Biochemist: The target is an AHH domain-containing protein from Vibrio, possibly just one domain, and the starting design is a 70-residue minibinder.

Target: MNKQVNDSAQKQKHILKTRTGCHLSSHHLISYQLFYRLTTERINQMEAHSYSWNSGSNIVLLPHDGGSSISKDVACFYYLPFHTSAHQGKDIGNHWEKSGTNKAVNNPFASSSKQSKGKVTEMYMRDKKALDSRSFKGYHKSILSDFKTVLKKLKCNLTNVVYQGHLNTLSKEICLDVSEFNLLLSNTGYSFKENQSGCGSIECEGRLHSNVSTDWPDLSDVKNEIFIGSRLRLLKEL

Starting design: MDLEKELKIVVAMFGHKMKNELQQMDLYLKEYGEITPSALEDHIIEFIHITKEFGNNLIDVIEEWEEENS

Predicted complex (target, then binder):
Amino acid sequence: MNKQVNDSAQKQKHILKTRTGCHLSSHHLISYQLFYRLTTERINQMEAHSYSWNSGSNIVLLPHDGGSSISKDVACFYYLPFHTSAHQGKDIGNHWEKSGTNKAVNNPFASSSKQSKGKVTEMYMRDKKALDSRSFKGYHKSILSDFKTVLKKLKCNLTNVVYQGHLNTLSKEICLDVSEFNLLLSNTGYSFKENQSGCGSIECEGRLHSNVSTDWPDLSDVKNEIFIGSRLRLLKEL
Amino acid sequence: MDLEKELKIVVAMFGHKMKNELQQMDLYLKEYGEITPSALEDHIIEFIHITKEFGNNLIDVIEEWEEENS
Repeated sequence: MNKQVNDSAQKQKHILKTRTGCHLSSHHLISYQLFYRLTTERINQMEAHSYSWNSGSNIVLLPHDGGSSISKDVACFYYLPFHTSAHQGKDIGNHWEKSGTNKAVNNPFASSSKQSKGKVTEMYMRDKKALDSRSFKGYHKSILSDFKTVLKKLKCNLTNVVYQGHLNTLSKEICLDVSEFNLLLSNTGYSFKENQSGCGSIECEGRLHSNVSTDWPDLSDVKNEIFIGSRLRLLKEL
Repeated sequence: MDLEKELKIVVAMFGHKMKNELQQMDLYLKEYGEITPSALEDHIIEFIHITKEFGNNLIDVIEEWEEENS
């Protein structure tokens, strides 16, 4: 059974919601598209280790385009990633992909075992075949190699903490990349990065958003509620 | 690519995401004893988001299939 954090309660209590009225959506850091291609056997193994892709460790709350114009203004004002319904755009992800170091291999939960490092299982080979059967683009393509590296380490004899730790570390690394605009949810979202033009609205001169922003707290007053360092707080960290 | 298989995956993801959002409403109701108008609005917006994503994923699959067969 998937263990879920109550996203709705966290959206209602979120400082961006309470201070600006911003509507937030739940973004899965390791996307449904990747998980949903895995075999039933792999999914059952994840459940047997008490892992769920709907965990608050794999979710971040973001302003999004489905609510109101205020969500775009909030993302622009606070230098936040902007959540859209189309992560897989043909023209994104590739030129924001970091150079080739696989972040998942630096996982602190993967205590090195000198014996079986790099050994692959038949389950991993089926995972790889399923994932490679589609030419992913954009956001999903950008995380695919790291996800496969993590799946390679997932074996039935791991403890729940170690098993979950591999996946949760990847989610946290993706969250950092999203938070720092090294991994985009949409091309227009790059404009919200600090030192970029903002949302492109005529009313976005100096990122002031004169129509809505006079009552909003400064970033410095809310930053610790939204971030741990430069990374957005995961849902479980709110 | 296998178009039928890919379309089935997109439909299944949509169904799963809709089911998960309904479960979120149930968790909210169990925790607070009611779903406030503000919480209901958040759920409706998330349903709209899930539906738009479904449409975009369908288009992405069809476009990829067309590129391979053109």

How does the binder sit?

Structural biologist: Structures and binding effects here are all computed predictions, not measurements. The binder's first helix lies against the target's Tyr32, Tyr36 and residues 4 to 9. Its second runs from the target's Gln12 past His23 and Ser85 to Arg134.

Biochemist: The first mutant changes binder Glu6 to Gln, Gln24 to Lys and Asn57 to Ala. On the target, Glu6 pairs with Arg37, Gln24 hydrogen-bonds to the Val5 and Asp7 backbone, and Asn57 to Gln33. What happens?

Structural biologist: It ranks worse. Lys24 gains a salt bridge to target Asp7, but those original bonds disappear, as do salt bridges from binder Glu46 and Glu63. The losses probably outweigh the gain.

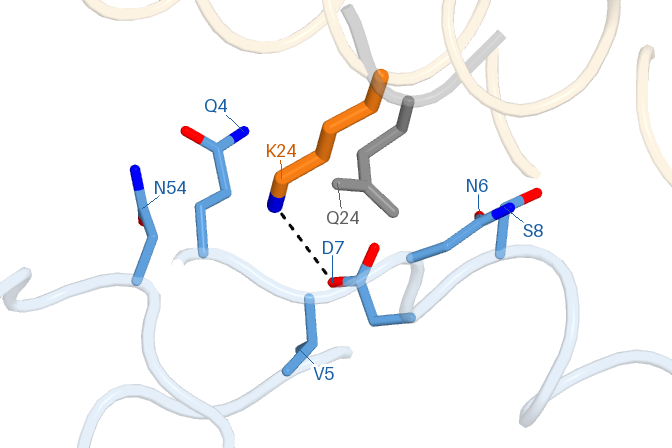
Gln24 to Lys near target Val5 and Asp7, with the old side chain gray, the new orange and target residues blue. Only one of the repeated predictions is pictured each time, with dashes for its possible hydrogen bonds; the description keeps to bonds found in a majority of the models.

Biochemist: What about Glu31 to Arg with Glu46 to Ile? Glu31 hydrogen-bonds to target Asn6, and Glu46 pairs with target Lys11.

Structural biologist: A large predicted loss. Ile46 rests on target Ser25 but cannot form a salt bridge, while Arg31 approaches the like-charged target Lys13. Either could hurt.

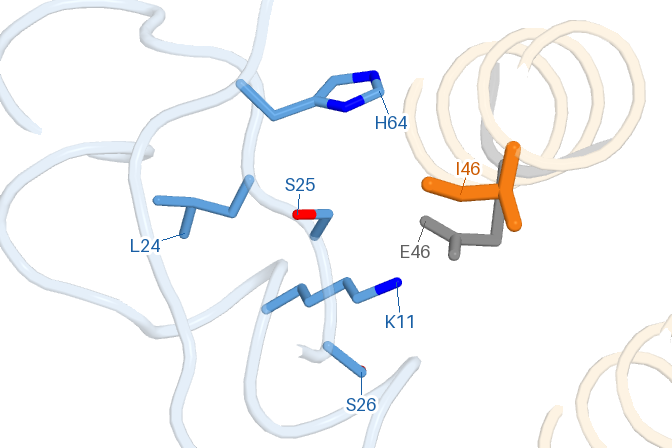
Glu46 to Ile beside target Lys11 and Ser25.

Biochemist: And Ile45 to Phe with Asn57 to Asp? Ile45 leans on target His23, and Asn57 bonds to target Gln33.

Structural biologist: That is predicted to improve binding, and becomes the best design so far. Phe45 reaches target Gly66 as well as His23, and Asp57 keeps the Gln33 bond. The broader ring may cover more surface, though either substitution could be responsible.

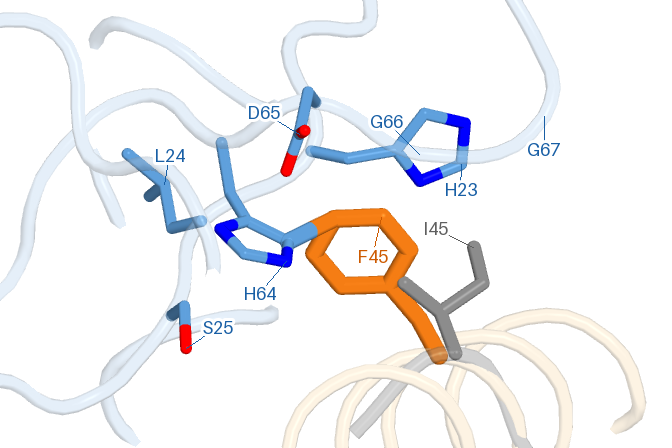
Ile45 to Phe near target His23 and Gly66.

Biochemist: Building on that, take Glu6 to Ala and Glu46 to Lys. These glutamates pair with target Arg37 and Lys11, respectively.

Structural biologist: Binding is much less likely, by the model. Ala6 makes no lasting contact, and Lys46 bonds to the target's Ser26 backbone. Losing both salt bridges and putting a positive charge near Lys11 plausibly explains it.

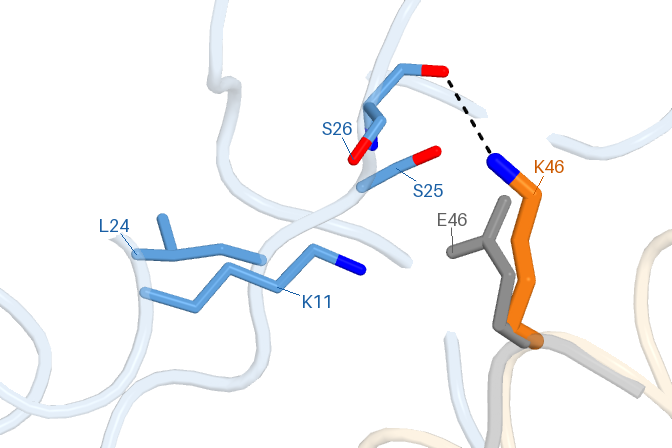
Glu46 to Lys near target Lys11 and Ser26.

Biochemist: Next come Gln24 to Met, Ser38 to Thr and Glu46 to Tyr. Their current target partners are Asp7, Gln12, and Lys11 with Ser25, respectively.

Structural biologist: This ranks far worse. Met24 only grazes the target, Thr38 keeps a Gln12 bond but loses the one through its backbone, and Tyr46 lies against Ser25 without a salt bridge. These sites seem to need their polar bonds.

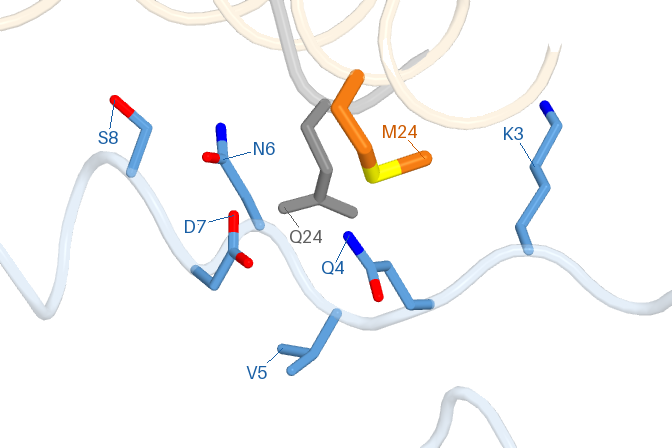
Gln24 to Met beside target Gln4, Val5 and Asp7.

Biochemist: Suppose we change His16 to Met, Lys17 to Met and Ser38 to Gln? His16 touches target Tyr32, Tyr36 and Trp53, Lys17 touches Tyr32, and Ser38 bonds to Gln12.

Structural biologist: A predicted loss. The methionines retain aromatic neighbors, although Met16 leaves Tyr32, and Gln38 holds Gln12 only through its backbone. The missing serine hydroxyl may matter.

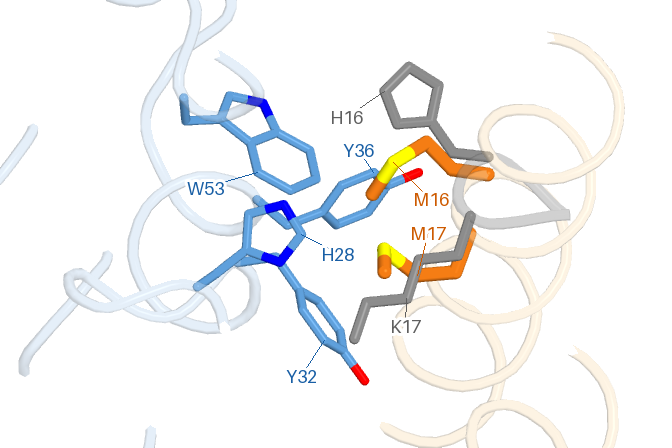
His16 to Met and Lys17 to Met near target Tyr32, Tyr36 and Trp53.

Biochemist: How about Tyr28 to Arg, Asp42 to Tyr and Val61 to Ala? Tyr28 covers target Asn6, Ser8 and Ala9. Asp42 touches target Lys11, bonds to Gln12 and pairs with Lys17. Val61 brushes target Arg134.

Structural biologist: It ranks far worse, and the binder cannot be placed reliably, so the new contacts are unknown. I suspect a bulky ring cannot replace Asp42's polar network, but that substitution is not isolated.

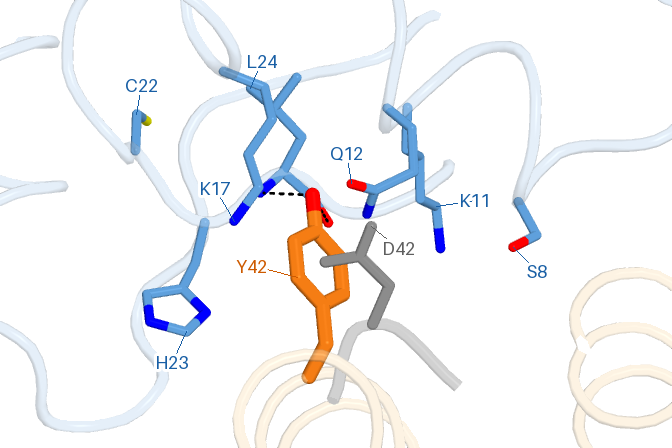
Asp42 to Tyr with target Lys11, Gln12 and Lys17.

Biochemist: Now Ser38 to Gln, Ile59 to Tyr and Glu64 to Tyr. Ser38 bonds to target Gln12, Ile59 has no regular partner, and Glu64 engages target Arg134 and the Ser135 backbone.

Structural biologist: These are predicted to impair binding. Gln38 scarcely reaches Gln12, Tyr59 finds no partner, and Tyr64 merely lies against Arg134 and Ser135. Packing is probably a poor replacement for the lost salt bridge and hydrogen bonds.

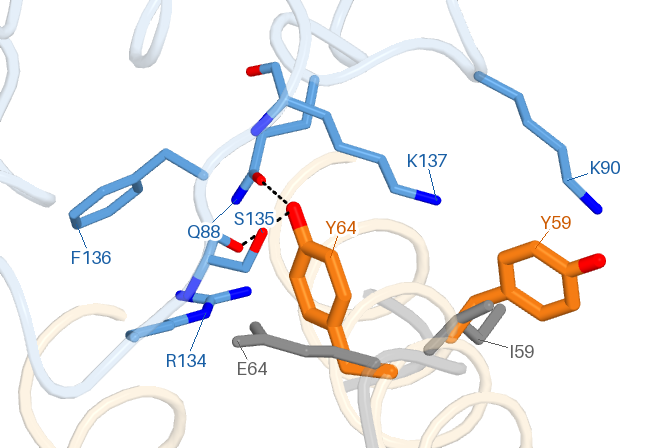
Glu64 to Tyr and Ile59 to Tyr, with target Arg134 and Ser135.

Biochemist: What of Ala12 to Gly, His16 to Asp and Asn56 to His? Ala12 touches target Tyr36 and bonds to it through the backbone, His16 sits against the target's aromatic patch, and Asn56 bonds to the target's Ser85 backbone.

Structural biologist: A predicted gain, so all three carry forward in the best design so far. Gly12 keeps the backbone bond, Asp16 adds a hydrogen bond to Tyr36, and His56 packs against target Ser85 and Ala86. The new bond or the added packing could help, but their shares are unknown.

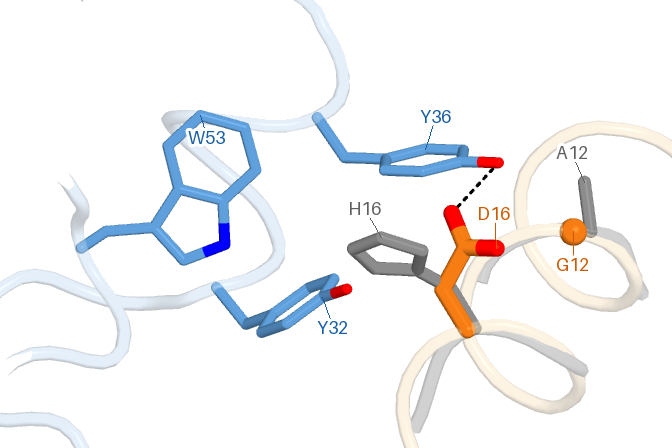
His16 to Asp and Ala12 to Gly beside target Tyr32, Tyr36 and Trp53.

Biochemist: From there, consider Thr36 to Ala and Glu46 to Leu. Thr36, in the binder's loop, skims target Gln12, while Glu46 pairs with target Lys11 and touches Ser25.

Structural biologist: That ranks worse. Ala36 has no stable contact, and Leu46 keeps only Ser25. Every mutant replacing Glu46 so far ranks lower, which suggests its charge matters.

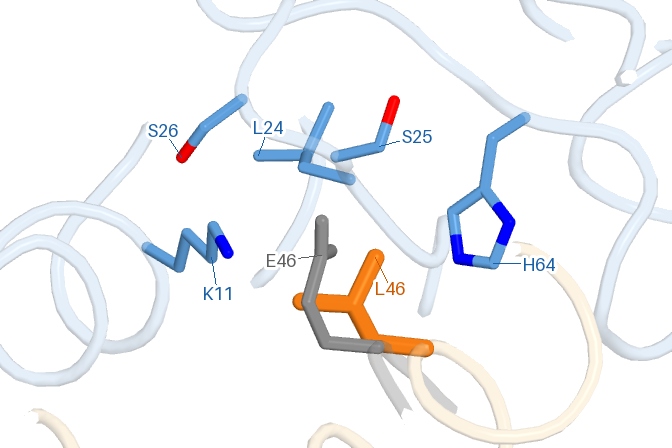
Glu46 to Leu near target Lys11 and Ser25.

Biochemist: And Asp16 to Ile, Glu41 to Val and Asp57 to Gln? These acids bond to target Tyr36, Lys17 and Gln33, respectively.

Structural biologist: The mutant is less likely to bind, by the model. Ile16 packs against target Tyr32 and Tyr36, Val41 against His23, and Gln57 against Gln33. Each trades a polar bond for simple contact, apparently a poor exchange overall.

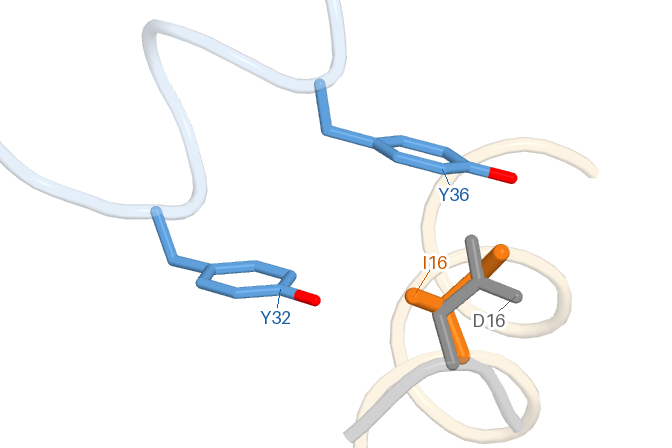
Asp16 to Ile beside target Tyr32 and Tyr36.

Biochemist: What about Asp16 to Gln with Gln24 to Lys? Asp16 bonds to target Tyr36, and Gln24 to the target's Val5 and Asp7 backbone.

Structural biologist: Predicted binding is about unchanged, so neither is kept. Gln16 only brushes the tyrosines, while Lys24 forms a salt bridge with Asp7 and binder Met13 gains a backbone bond to Tyr36. The changes may offset each other, and Asp16's bond looks dispensable here.

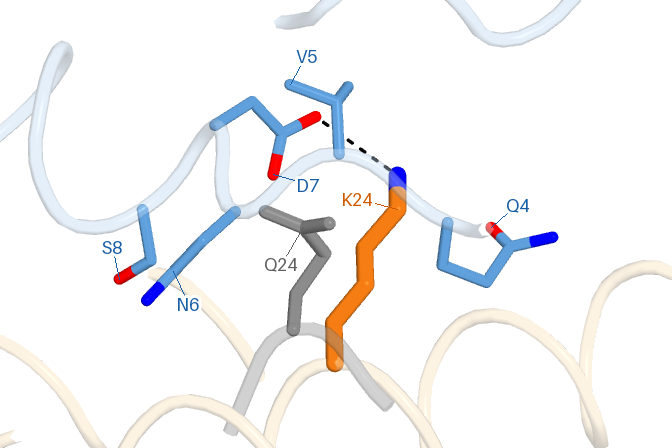
Gln24 to Lys beside target Val5 and Asp7.

Biochemist: Then Asp16 to Phe and Glu63 to Trp? Asp16 has its bond to target Tyr36, and Glu63 now has no consistent partner.

Structural biologist: A large predicted loss. Phe16 meets target Tyr32, Tyr36 and Trp53, while Trp63 finds nothing lasting. Binder His49 loses its bond to target His64 but gains one to Asp65. The contacts don't explain so large a drop.

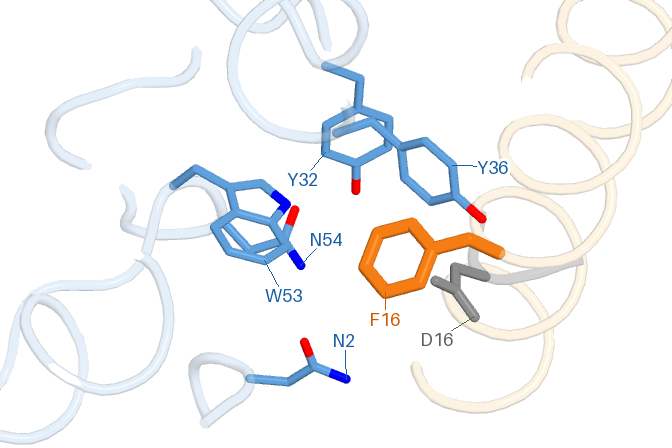
Asp16 to Phe near target Tyr32, Tyr36 and Trp53.

Biochemist: How do Tyr28 to Ser and His56 to Phe fare? Tyr28 covers target Ser8, Ala9 and Gln12, and His56 covers target Ser85 and Ala86.

Structural biologist: They rank about the same and are not adopted. Ser28 hydrogen-bonds to target Asn6, perhaps compensating for the lost ring, and Phe56 keeps the histidine's partners.

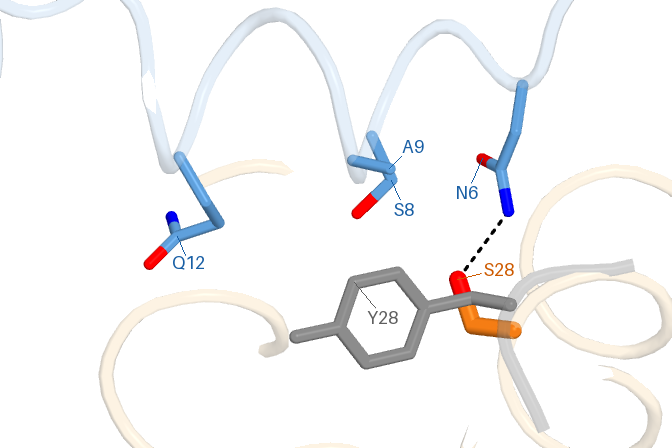
Tyr28 to Ser near target Asn6, Ser8, Ala9 and Gln12.

Biochemist: And Glu6 to Ala with Glu64 to Tyr? These glutamates pair with target Arg37 and Arg134.

Structural biologist: The pair is predicted to impair binding. Ala6 loses touch with the target, and Tyr64 just grazes target Ser133 and Ser135. Removing both salt bridges is the likely cause.

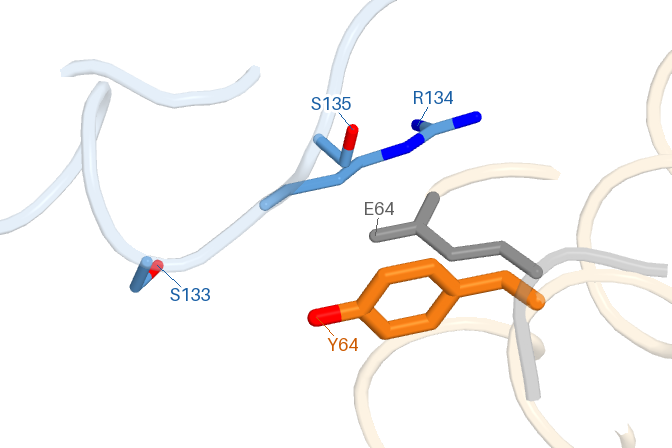
Glu64 to Tyr near target Ser133, Arg134 and Ser135.

Biochemist: Which design is best overall?

Structural biologist: The one combining Ala12 to Gly, His16 to Asp, Ile45 to Phe, Asn56 to His and Asn57 to Asp. It ranks far better than the start, with a confidently predicted interface.

Final design: MDLEKELKIVVGMFGDKMKNELQQMDLYLKEYGEITPSALEDHIFEFIHITKEFGHDLIDVIEEWEEENS

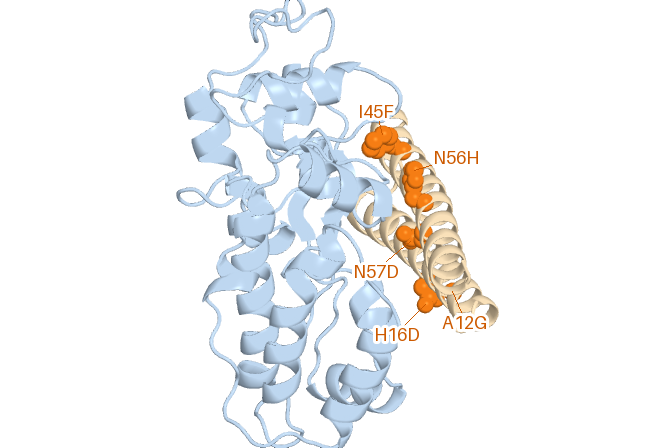
The final complex, with the target pale blue, the binder pale orange and side chains that differ from the start as orange spheres.

Biochemist: So what does this target want?

Structural biologist: The predictions favor acids facing its basic residues: binder Glu6 at Arg37, Glu41 and Asp42 at Lys17, Glu46 at Lys11, and Glu64 at Arg134. They also favor hydrogen bonding from binder Ser38 to target Gln12 and Asp57 to Gln33, rings at binder positions 45 and 56, and polar side chains at 16 and 24. Binder Gly12 and Met13 sit against target Tyr36, while position 28 appears to tolerate serine.

Avoid replacing those acids with uncharged or positive residues, enlarging Ser38, or making position 16 hydrophobic just because its neighbors are aromatic. Every mutant combines substitutions, so these preferences are inferences, best supported for Glu46.